The target was D-dopachrome decarboxylase: MPFVELDTNLPANRVPAGLEKRLCAAAASILGKPADRVNVTVRPGLTMALSGSTEPCAQLSVSSIGVVGTAEDNRSHSAHFFEFLTKELALGQDRILIRFFPLESWQIGKIGTVVTFL

The starting nanobody, numbered sequentially along its chain, was: QVQLVESGGGLVQAGGSLRLSCAASGSIYYIIYMGWYRQAPGKQRELVAVIYGFGTTKYADSVEGRSTISSDNAKNTVYLQLSSLKPEDTAVYYCNAEVLLATPDFDLGNYWGQGTQVTVSS

The structures and binding effects described here, however plausible, were computed rather than measured.

## Round 1: L100→N

Binder L100, in CDR3, lay against target R22 and A25. Compared with the starting design, the first reference, L100→N was predicted to bind worse. Asparagine kept only A25, and several hydrogen bonds elsewhere disappeared as other contacts formed. A polar amide probably covered this patch less well than leucine.

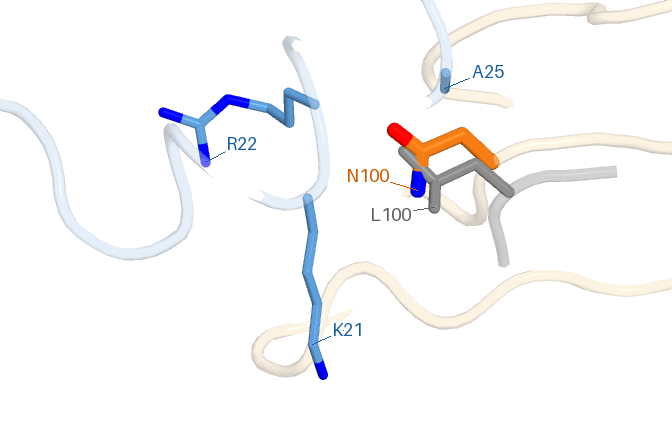
L100→N, with the old side chain gray, the new one orange and target K21, R22 and A25 blue. Only one of the repeated predictions is pictured each time, with dashes for its possible hydrogen bonds; some don't hold up in repeat predictions, and the text doesn't count them.

## Round 2: L108→K

Binder L108, also in CDR3, touched target A35. With L108→K, predicted binding dropped sharply. No reliable pose emerged, so the cost of burying a charge was only a possible explanation.

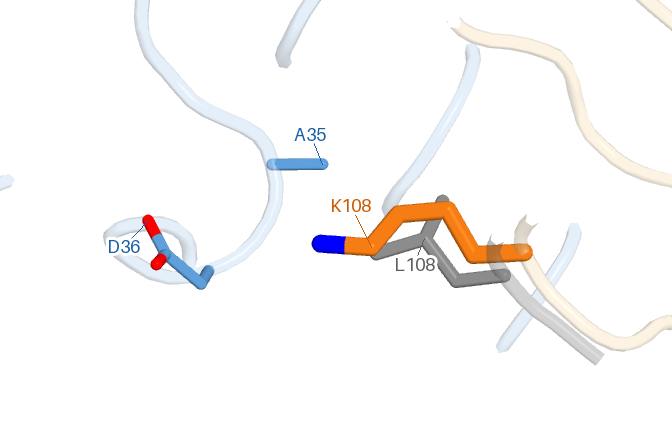
L108→K near target A35 and D36.

## Round 3: Y52→K

In CDR2, binder Y52 rested on target S29, G32 and K33. Should the binder carry Y52→K, its affinity was expected to fall steeply. The variant could not be placed with confidence. Flexible, charged lysine may have been a poor substitute for a flat ring, especially beside target K33.

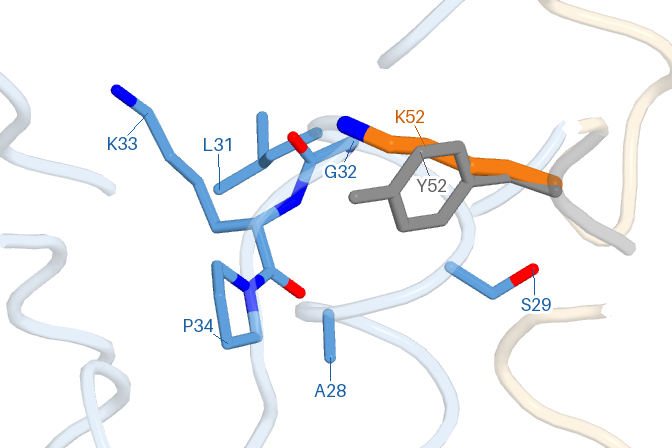
Y52→K, laid onto the earlier pose, near target S29, G32 and K33.

## Round 4: Y52→I

Isoleucine replaced the same tyrosine over target S29, G32 and K33. In the predictions, this binder badly underperformed the reference. Its pose was also uncertain, suggesting that hydrophobicity alone could not replace tyrosine's shape or hydroxyl.

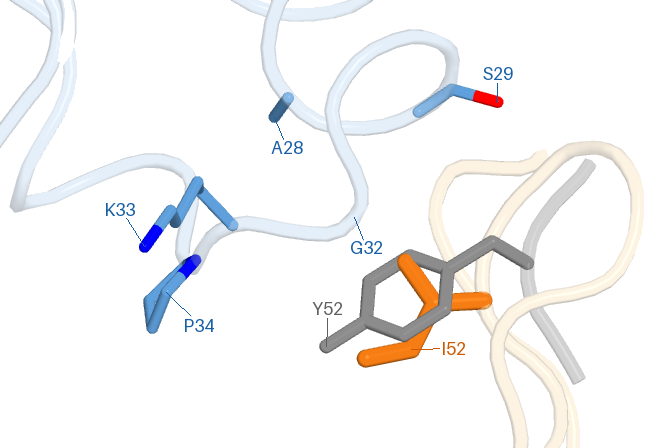
Y52→I near target S29, G32 and K33.

## Round 5: E98→V

Binder E98, in CDR3, hydrogen-bonded to the backbone of target A35. Set against the reference, E98→V was judged worse in modelled binding. Valine made no lasting contact. It cannot form that side-chain bond, and a new salt bridge from binder D107 to target K21 apparently did not compensate.

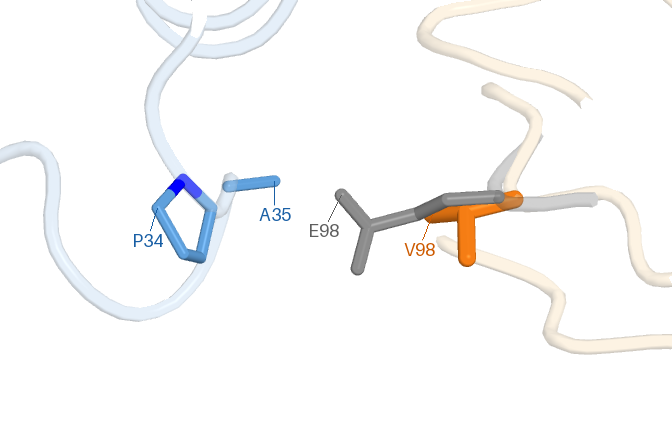
E98→V near target P34 and A35.

## Round 6: L108→F

Phenylalanine replaced binder L108, whose only partner was target A35. Predicted binding went up, and the variant became the reference. The ring kept A35 and also reached target K21, C24 and A25, probably filling nonpolar space between helix and loop.

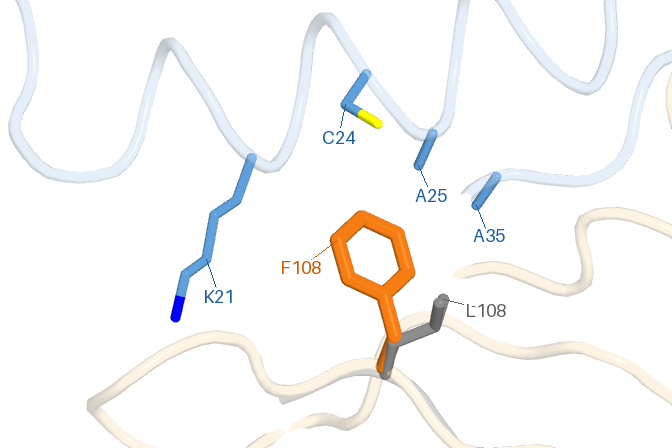
L108→F near target K21, C24, A25 and A35.

## Round 7: F106→W

Binder F106, in CDR3, covered target G18, K21 and R22. With the binder carrying F106→W, affinity was expected to rise, and the change was kept. Tryptophan retained those partners and gained a backbone hydrogen bond to K21. Its broader ring likely made better use of the hydrocarbon stems of the lysine and arginine.

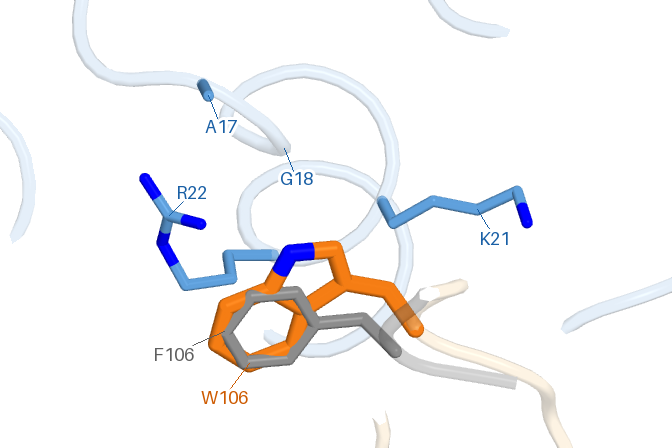
F106→W near target G18, K21 and R22.

## Round 8: W106→T

Threonine replaced the new tryptophan over target G18, K21 and R22. The binder was computed to fall far short of the reference. The backbone bond to K21 survived but the packing vanished, suggesting that the ring supplied most of this position's value.

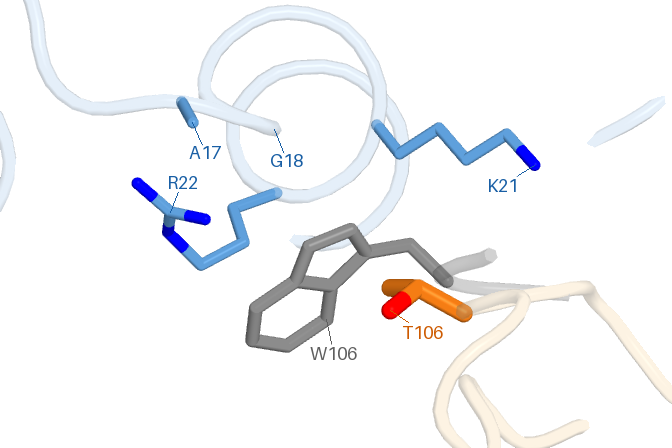
W106→T near target G18, K21 and R22.

## Round 9: F108→L

Binder F108, which touched target K21, C24, A25 and A35, was returned to leucine with W106 in place. Its predicted binding was judged worse than the reference's. Leucine reached only A35, and binder W106 lost its backbone bond to target K21, so F108 may also have steadied the neighbouring loop.

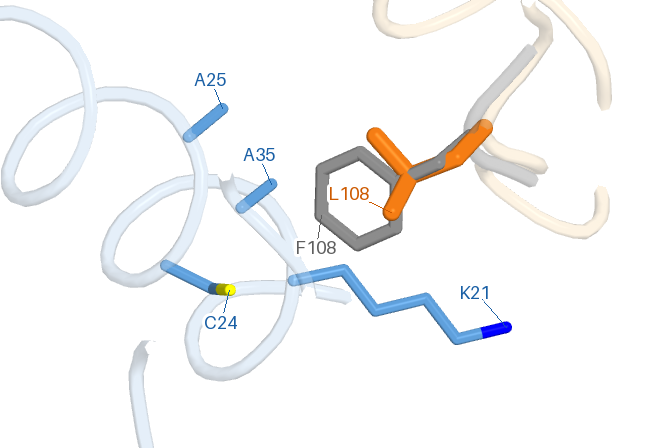
F108→L near target K21, C24, A25 and A35.

## Round 10: F108→E

Glutamate replaced the same ring between the target helix and A35. Modelled binding went down sharply. Glutamate only grazed A35, while binder E98 lost its hold on A35 and binder L100 lost target K21. Together with round 2, this suggested that neither charge suited the site.

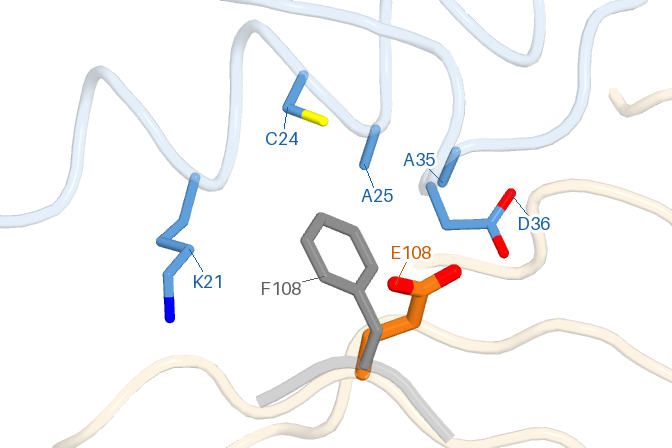
F108→E near target K21, C24, A25, A35 and D36.

## Round 11: I32→L

In CDR1, binder I32 sat against target A25, A28 and S29. Should the binder carry I32→L, a large fall in affinity was predicted. Leucine packed only against A25, though it gained a backbone bond to S29, and binder Y52 and E98 lost contacts. Isoleucine's branching near the backbone probably fitted this helix more closely.

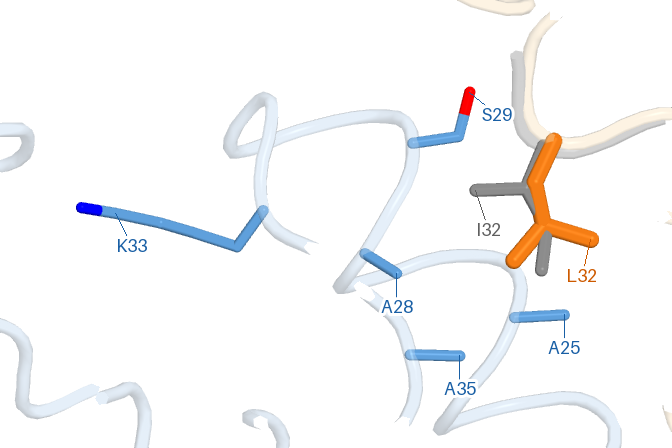
I32→L near target A25, A28 and S29.

## Round 12: G53→L

Binder G53, in CDR2, made a backbone hydrogen bond to target S29. The G53→L binder was predicted to perform like the reference and was not adopted. Leucine merely brushed S29, with which binder Y30, I32 and F54 each lost an interaction. New contacts from binder Y30 to target A26 and binder Y33 to target P34 may have offset this.

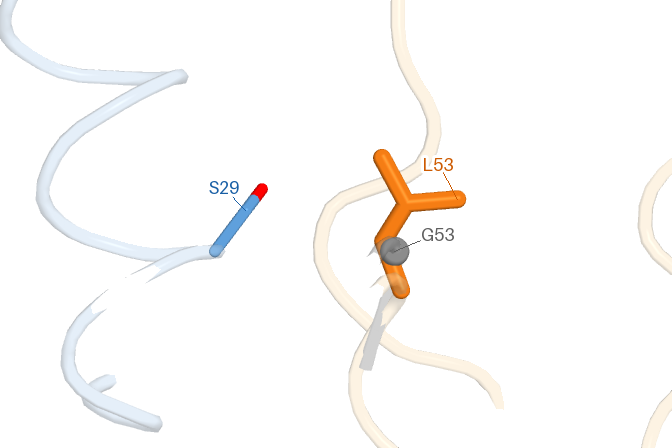
G53→L near target S29.

## Round 13: L100→F

In the reference, binder L100 touched target K21, R22 and A25. The L100→F variant was judged far worse in predicted binding. Phenylalanine kept those partners, while binder Y30, I32 and F54 lost interactions with target S29. The same losses were tolerated in round 12, so contacts alone did not explain the result. Crowding was one possibility.

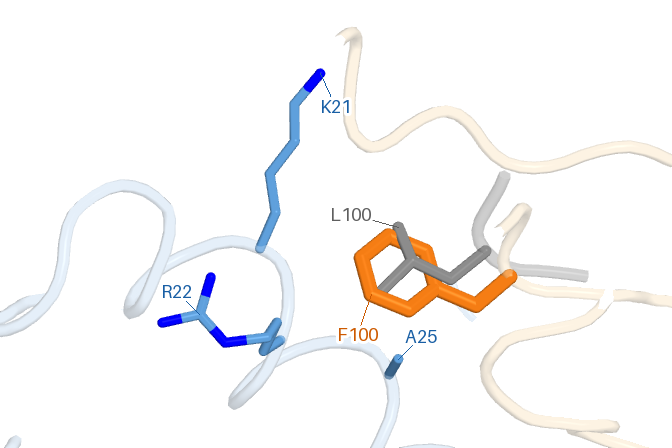
L100→F near target K21, R22 and A25.

## Round 14: L100→Y

Tyrosine replaced the same leucine against target K21, R22 and A25. Computed binding dropped steeply. No dependable pose was found. Alongside the asparagine and phenylalanine results, this suggested a nonpolar site with little room for a ring.

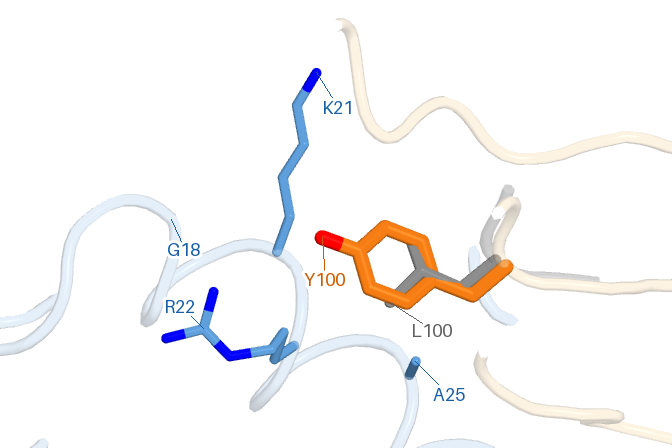
L100→Y near target G18, K21, R22 and A25.

## Round 15: F54→P

Binder F54, in CDR2, lay against target S29, I30 and H80 and made a backbone hydrogen bond to S29. With F54→P, affinity was expected to rise, and this variant became the reference. Proline kept the packing partners without that bond. Binder I32 gained a backbone bond to target S29, while binder Y52 lost target K33. Proline's rigidity may have held the loop in a favorable shape.

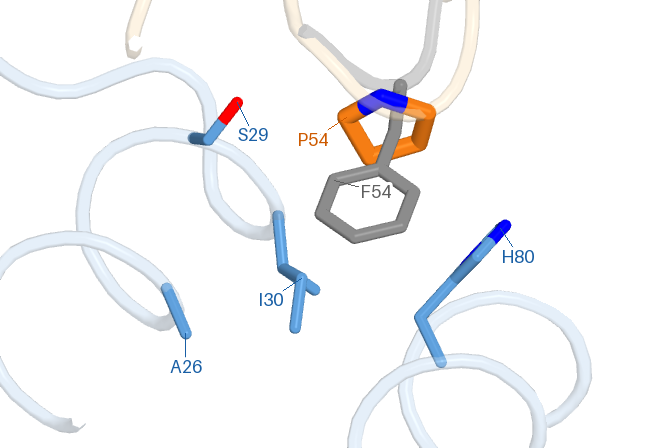
F54→P near target S29, I30 and H80.

## Round 16: Y29→I

Binder Y29, in CDR1, leaned on target R22. The Y29→I binder was predicted to underperform the reference. Isoleucine found no stable partner, and binder Y30 traded its hydrogen bond with target S29 for contact with target A26. The shorter side chain probably could not reach the arginine.

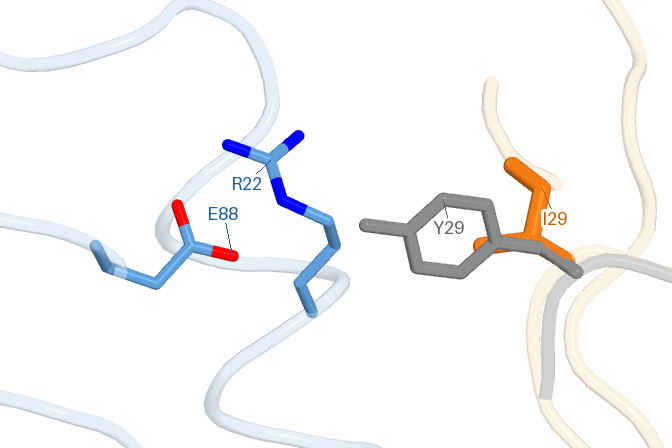
Y29→I near target R22 and E88.

## The resulting design

The best design carried F54→P + F106→W + L108→F. It was predicted to bind far better than the start, with a confidently modelled interface.

Its sequence was: QVQLVESGGGLVQAGGSLRLSCAASGSIYYIIYMGWYRQAPGKQRELVAVIYGPGTTKYADSVEGRSTISSDNAKNTVYLQLSSLKPEDTAVYYCNAEVLLATPDWDFGNYWGQGTQVTVSS

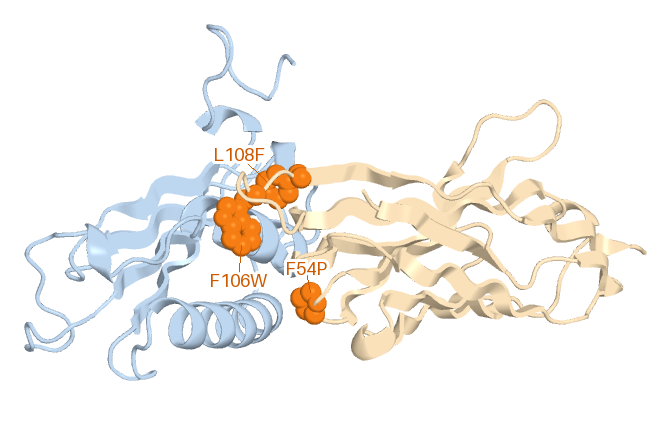
The whole final complex, with the target pale blue, the binder pale orange and the changed side chains as orange spheres.

## What the predictions favored

The predictions favored close nonpolar packing along the target helix from K21 to I30 and the loops beside it. In the binder's CDR3, that meant large aromatics: tryptophan at 106 over target G18, K21 and R22, and phenylalanine at 108 between the helix and target A35. Binder positions 32 and 100 appeared to need particular aliphatic shapes, isoleucine and leucine respectively. Tyrosines at binder 29 and 52 and a hydrogen-bonding glutamate at 98 were best retained, proline was preferred at 54, and leucine at 53 brought no gain.

The changes to avoid in the binder were a charge at 108, a small residue at 106, a ring or polar amide at 100, and lysine or isoleucine at 52. Even the conservative I32→L carried a large predicted cost.